# Side-chain edits in a nanobody designed against FliW

## The starting design

The starting design was a 122-residue nanobody (VHH) that sat with all three CDRs against the flagellar assembly factor FliW from Armatimonadota.

Target sequence: MTILGTRFGDIDYSADDIITFEDGMIGFPKHHRYILLNTKPDTAFRWLQSLDEPTLAFLVAFPEMLVSGYSPLIDDRSVSELELTEECPKLLLTTVTIPPGKPNDMTTNLLGPIIVNGATMKAKQVVLQDDAYTVRHRVFAVTEKVAERAVA

Starting binder sequence: QVQLQESGGGLVQAGGSLRLSCAVSGSTSIILSVDWYRQAPGKQRELVASLTYLGGTDYADSVKGRFTITRDNAKNTVYLQMNSLKPEDTAVYYCHAWALGDDKPLTLLQYWGQGTQVTVSS

The predicted pose of the binder on its target:
């Protein structure tokens, strides 16, 4: 299967790659099918590419790689909807927001993680009831390097 | 490595329009935004417009309502449509991109084009 016209070109995928959001992402309820792109595998970041809208992709992070001890408590309804078990593989992702013109200020939403059941490939973006986590956790408060100038 | 190639600059009368293009090439970097900067003689380089990977935009106050930044994914090209041009818009315009670098530590990288001259005559 191939999705055409993404910002990453045309992308081949298999049915096994499809992550299904029954309710969609927050703000995008009509887009249910996504794939996770591994374009730069040595980072904490991936693209979550919509299969329903080729121009839509989210930058997501593995929050466990950004915040030591990130351990969200998942409500019983979400556990049931995702068919989560103690044994199933689980994936946590958080969306990244980049303010236009200010990428040093980019944040990740630790309060609203995406939870993927790795066995069923069902996913849900949940809003945690835990006040310990913020929607605007600064990514670059942890790391920063001097940016390169003009390369062309 | 990301490469940026501007085109579309030139001489135009005040009140006219011009469209700048920035062709983005380079293989594996995660591009966070593509932006336009400008630098007039004797002035500091300033951000004109920014377009994030999700389509978020921001504009300098001096160009709001007159300039529009867009992307054509098929051509991997970002455009700056400049309308109602004023002599004050005269500058070298640079395409710019932010990209993610290494992850230990996580870094931001900047890439710049060579610039294209825009001259607005009165």

All structures and outcomes described here were computed, and none was measured in a laboratory. Residues are numbered sequentially along each chain, not by an antibody scheme.

In CDR1, Ile30 lay against target Lys40, Trp47 and Leu59, and Leu32 met target Ile98. In CDR2, Tyr53 rested among target Trp47, Phe58, Leu59 and Ile98, while Ser50, Thr52 and Asp58 gathered around target Pro100. CDR3 placed Leu100 and Leu106 against target Phe45, and Trp98 and Leu108 against target Pro103. Framework residues Asn73 and Trp112 reached target Arg7 and Arg149, respectively.

## Leu106→Gln

The binder bearing Leu106→Gln was predicted to engage the target far less tightly than the starting design. This CDR3 leucine had rested against target Phe45 and Phe140, and with glutamine the binder could not be placed reliably. A polar amide was probably a poor partner for these aromatic rings. Leucine was retained.

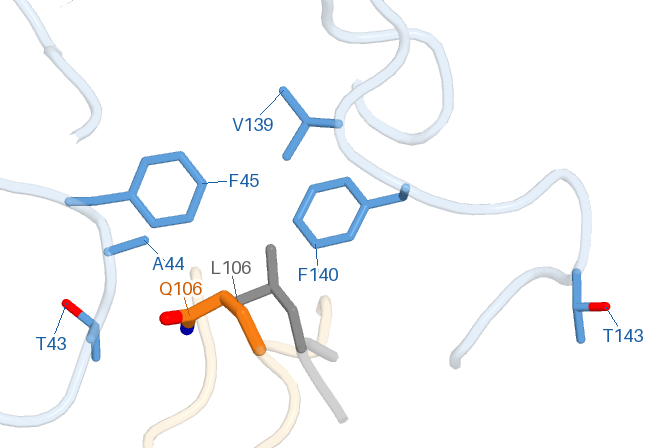
Leu106→Gln near target Phe45, Val139 and Phe140, with the old side chain in gray, the new one in orange and target residues in blue. Each close-up shows one of several predicted models, with close polar atoms joined by dashes; the text follows the consensus of the predictions, so the two can differ.

## Leu32→Arg

Leu32→Arg greatly reduced predicted binding relative to the starting design. The CDR1 leucine had touched target Ile98, whereas the arginine candidate had no dependable binding geometry. A long, charged side chain plausibly fitted badly beside this nonpolar residue, and the edit was dropped.

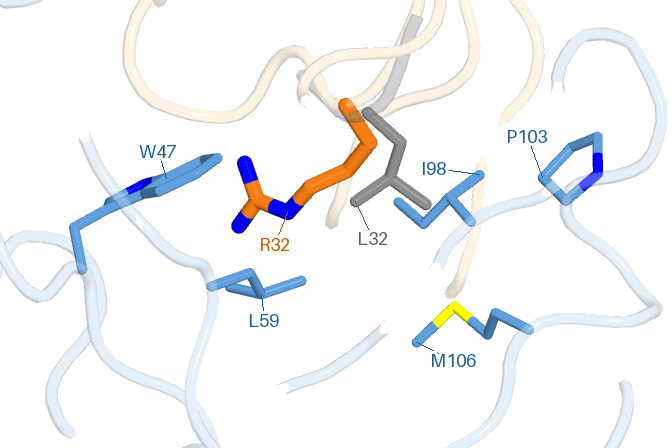
Leu32→Arg laid onto the earlier pose, with target Trp47, Leu59 and Ile98.

## Asp103→Ser

In the modelled complex, Asp103→Ser was a strongly affinity-reducing change and was not kept. The CDR3 aspartate had lain against target Thr43, and serine left the binder's placement uncertain. That modest contact did not readily explain so large a loss, although the aspartate may also have helped shape the loop.

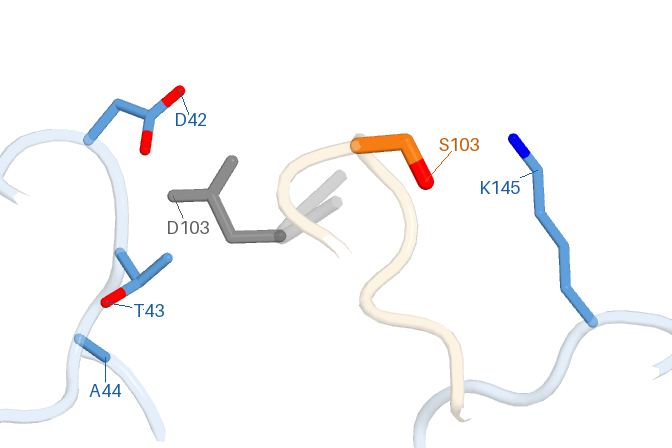
Asp103→Ser superimposed on the earlier pose, with target Asp42, Thr43 and Lys145.

## Gly56→Pro

With Gly56→Pro, the binder was expected to hold the target less tightly than the starting design. The CDR2 glycine had only grazed target Pro100, yet no convincing complex emerged with proline. Proline restricts the backbone and removes its amide hydrogen, so it may have disturbed the CDR2 turn. Glycine stayed.

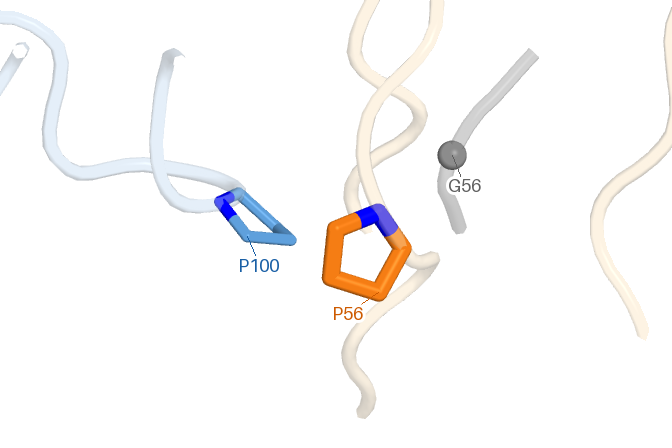
Gly56→Pro beside target Pro100.

## Thr107→Glu

Thr107→Glu improved predicted binding, and this candidate became the best design so far. The CDR3 threonine had made only glancing contact with target Phe140, whereas the longer glutamate lay against target Ala147, near the C terminus.

Elsewhere, the backbone of binder Ser29 gained a hydrogen bond to target Trp47, and binder Leu32 gained contact with target Trp47 and Leu59. Binder Ile30, Thr52 and Leu54 lost their respective contacts with target Trp47, Ile98 and Phe58. The glutamate formed no salt bridge, so the benefit may have come from this wider resettling.

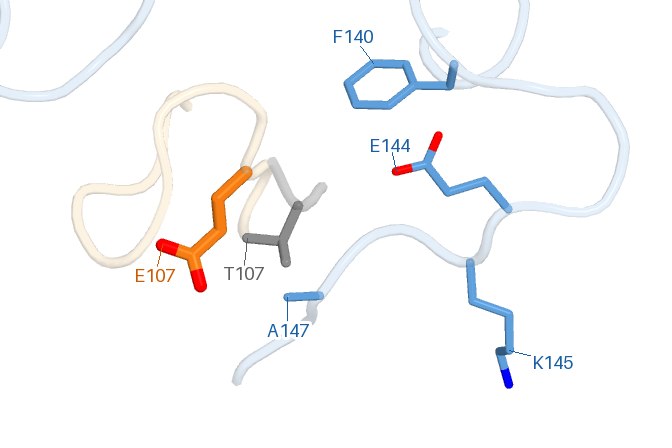
Thr107→Glu with target Phe140, Lys145 and Ala147.

## Lys104→Arg

Lys104→Arg was computed to lower affinity sharply against the best design so far, and was discarded. The CDR3 lysine had merely brushed target Asp42, and the arginine candidate could not be positioned with confidence. Positive charge was preserved, and the contacts offered no clear reason for the loss.

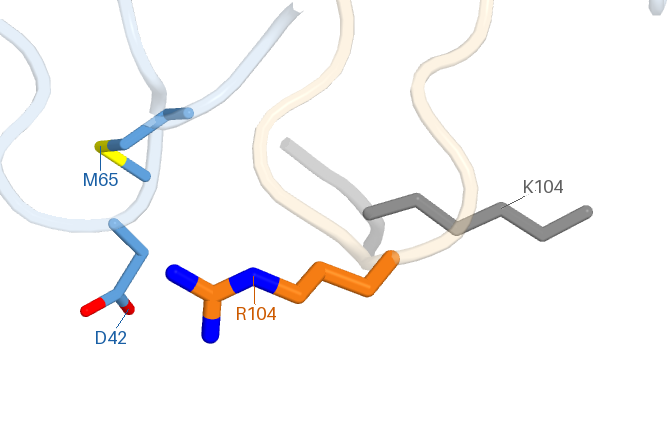
Lys104→Arg with target Asp42 and Met65.

## Tyr111→Gly

The binder carrying Tyr111→Gly was predicted to bind much more weakly than the best design so far. The tyrosine, at the end of CDR3, had leaned on target Val151, and glycine gave no reliable arrangement. Removing the ring probably cost both nonpolar contact and rigidity at the base of the loop. Tyrosine was kept.

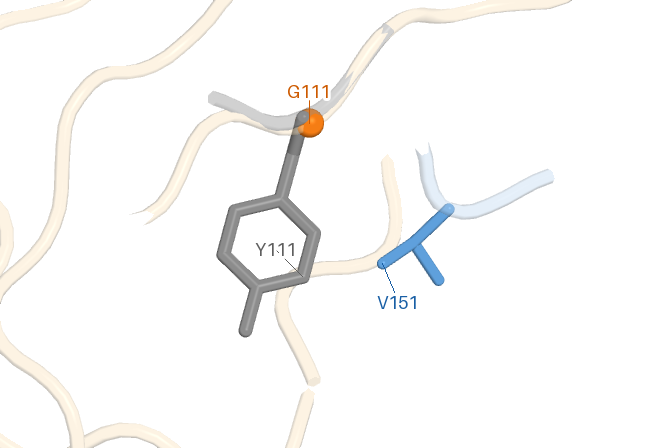
Tyr111→Gly laid onto the earlier pose, beside target Val151.

## Ile30→Leu

Relative to the best design so far, Ile30→Leu reduced modelled binding and was not adopted. By this stage the CDR1 isoleucine only skimmed target Lys40, and leucine made no consistent target contact. Binder Leu108 gained contact with target Asn104, but binder Leu32 parted from target Leu59, and binder Tyr111 from target Val151. The backbone of binder Pro105 also lost a hydrogen bond to target Thr43. The altered branching therefore seemed to act indirectly, through the seating of the loops.

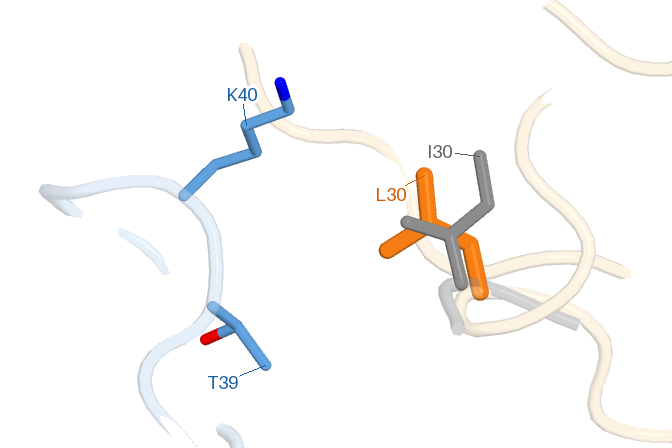
Ile30→Leu near target Thr39 and Lys40.

## Leu32→Ile

Leu32→Ile was predicted to be an affinity-enhancing change and was carried forward with Thr107→Glu. Leucine had contacted target Trp47, Leu59 and Ile98, and isoleucine kept Trp47 and Ile98. Binder Ser50 lost contact with target Pro100, as did binder Glu107 with target Ala147, and a salt bridge between binder Asp102 and target Arg149 disappeared.

These losses did not explain the improvement. Possibly the β-branched isoleucine steadied CDR1 while preserving the nonpolar character that arginine had lacked.

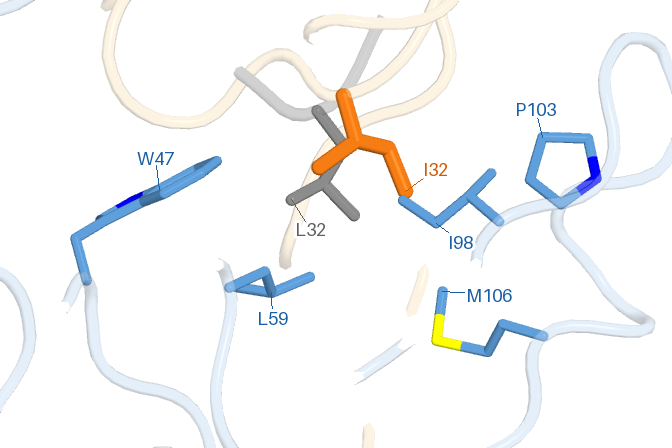
Leu32→Ile with target Trp47, Leu59 and Ile98.

## Leu108→Phe + Leu109→Gln

The binder bearing Leu108→Phe + Leu109→Gln was expected to engage the target far less tightly than the best design so far. In CDR3, Leu108 had nestled among target Pro103, Asn104, Met106 and Phe140, while binder Leu109 had no stable target partner. The candidate's placement was uncertain. A rigid ring may have crowded the site at position 108, but the edits were not tested separately, and neither was kept.

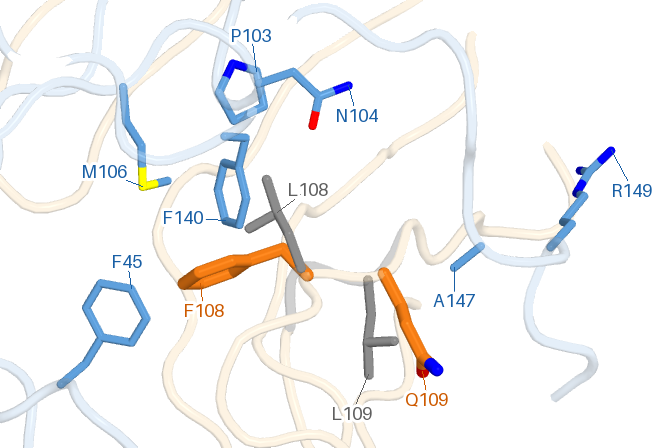
Leu108→Phe + Leu109→Gln with target Pro103, Met106, Phe140 and Arg149.

## Leu108→Lys

Leu108→Lys severely weakened predicted binding and left the best design so far unchanged. Where leucine had fitted against target Pro103, Asn104, Met106 and Phe140, lysine yielded no trustworthy complex. Burying a charge in this largely nonpolar site was probably costly.

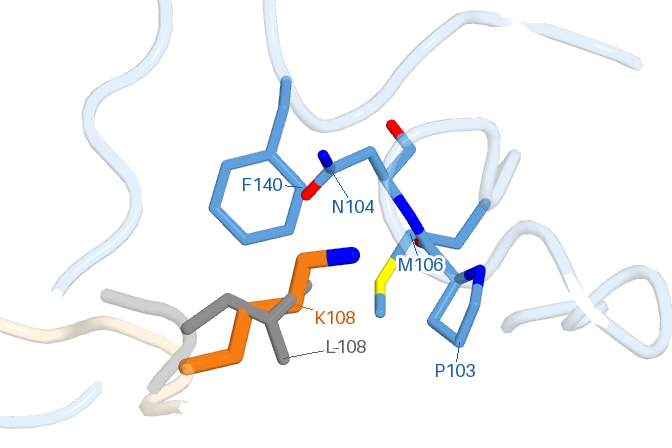
Leu108→Lys superimposed on the earlier pose, with target Pro103, Asn104, Met106 and Phe140.

## Ile31→Arg

Ile31→Arg caused a large fall in computed affinity and was set aside. The CDR1 isoleucine had scarcely touched target Arg7. Arginine instead lay against target Lys40 and Pro41, with the binder in a different pose. Repulsion from target Arg7 might have contributed to the shift.

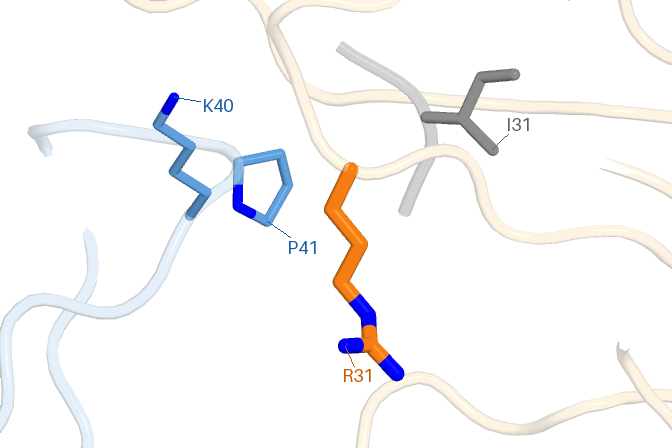
Ile31→Arg with target Lys40 and Pro41, the old binder laid onto the new pose.

## Leu108→Met

With Leu108→Met, the binder was predicted to hold the target much less tightly than the best design so far. Methionine met the same target residues as leucine, namely Pro103, Asn104, Met106 and Phe140, so the contacts alone did not account for the loss. Together with the earlier candidates at this position, the result suggested a need for leucine's compact, branched shape as well as its hydrophobicity. Leucine remained.

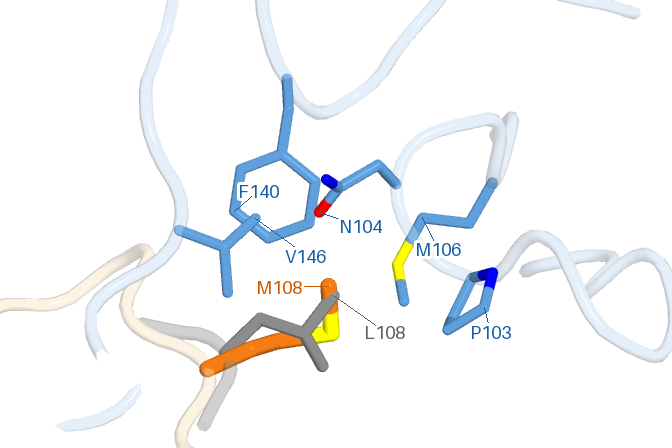
Leu108→Met among target Pro103, Asn104, Met106 and Phe140.

## Leu100→Asn

Leu100→Asn greatly reduced modelled binding and was rejected. The CDR3 leucine had pressed against target Phe45, and the asparagine candidate found no well-defined placement. As at binder position 106, a polar amide appeared unable to replace leucine against this ring.

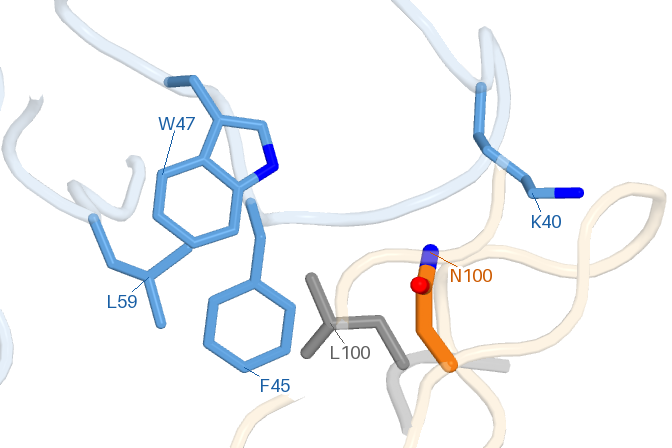
Leu100→Asn laid onto the earlier pose, with target Lys40, Phe45 and Trp47.

## Asp102→Tyr + Pro105→Phe

Asp102→Tyr + Pro105→Phe was predicted to be strongly affinity-reducing, and neither CDR3 edit was retained. The aspartate had formed a salt bridge with target Lys40, whereas tyrosine lay against target Pro41. The proline had touched target Met65 and made backbone hydrogen bonds to target Thr43 and Ala44, but phenylalanine had no persistent target contact. Losing the charge pair, the proline's hold on the backbone, or both could have been responsible.

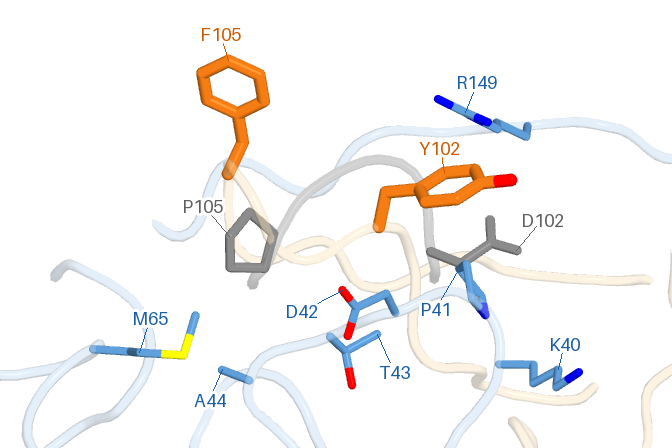
Asp102→Tyr + Pro105→Phe with target Lys40, Pro41, Thr43, Ala44 and Met65.

## Leu54→Asp + Asp58→Tyr

The binder bearing Leu54→Asp + Asp58→Tyr was predicted to engage the target more tightly than the best design so far, and both CDR2 edits were kept. Binder Leu54 had only brushed target Ala57, and its aspartate replacement made no lasting target contact. Binder Tyr58 lay against target Pro100, as Asp58 had, and binder Leu108 gained contact with target Val146. Aromatic rings often stack well on proline, and aspartate suits a position facing solvent, but neither edit could be credited alone.

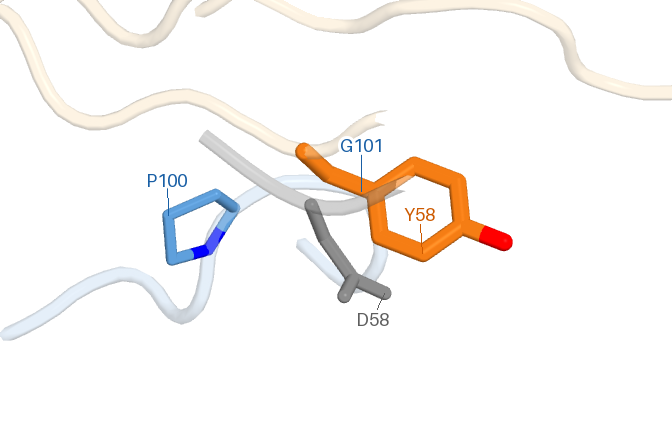
Asp58→Tyr beside target Pro100 and Gly101.

## The final design

The best design overall carried Leu32→Ile + Leu54→Asp + Asp58→Tyr + Thr107→Glu. Its predicted binding was far better than that of the starting design, and its interface was modelled with confidence.

Final binder sequence: QVQLQESGGGLVQAGGSLRLSCAVSGSTSIIISVDWYRQAPGKQRELVASLTYDGGTYYADSVKGRFTITRDNAKNTVYLQMNSLKPEDTAVYYCHAWALGDDKPLELLQYWGQGTQVTVSS

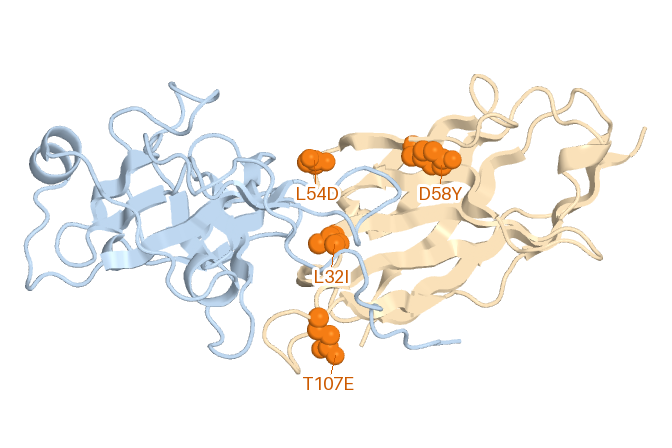
The final complex, with the target in pale blue, the binder in pale orange and side chains that differ from the start as orange spheres.

## What the predictions favored

The predictions favored closely fitting nonpolar side chains on FliW's hydrophobic surfaces. In CDR3, these were Leu100 and Leu106 against target Phe45, and Leu108 among target Pro103, Met106 and Phe140. In CDR1, isoleucine was preferred at position 32, against target Trp47 and Ile98. Binder Tyr53 shared that patch and hydrogen-bonded to the backbone of target Leu59, although it was never varied.

Around this core, the predictions favored glutamate at binder position 107, and binder Tyr58 on target Pro100 in combination with binder Asp54. They also favored retaining the binder's Ile30, Ile31, Gly56, Asp103, Lys104 and Tyr111, and its Asp102 and Pro105 as a pair.

The changes to avoid were polar amides against target Phe45, positive charge at binder positions 31, 32 and 108, and proline at binder position 56. Even conservative swaps at binder positions 30, 104 and 108 lowered predicted affinity, so neither chemical similarity nor sparse target contact made an edit safe.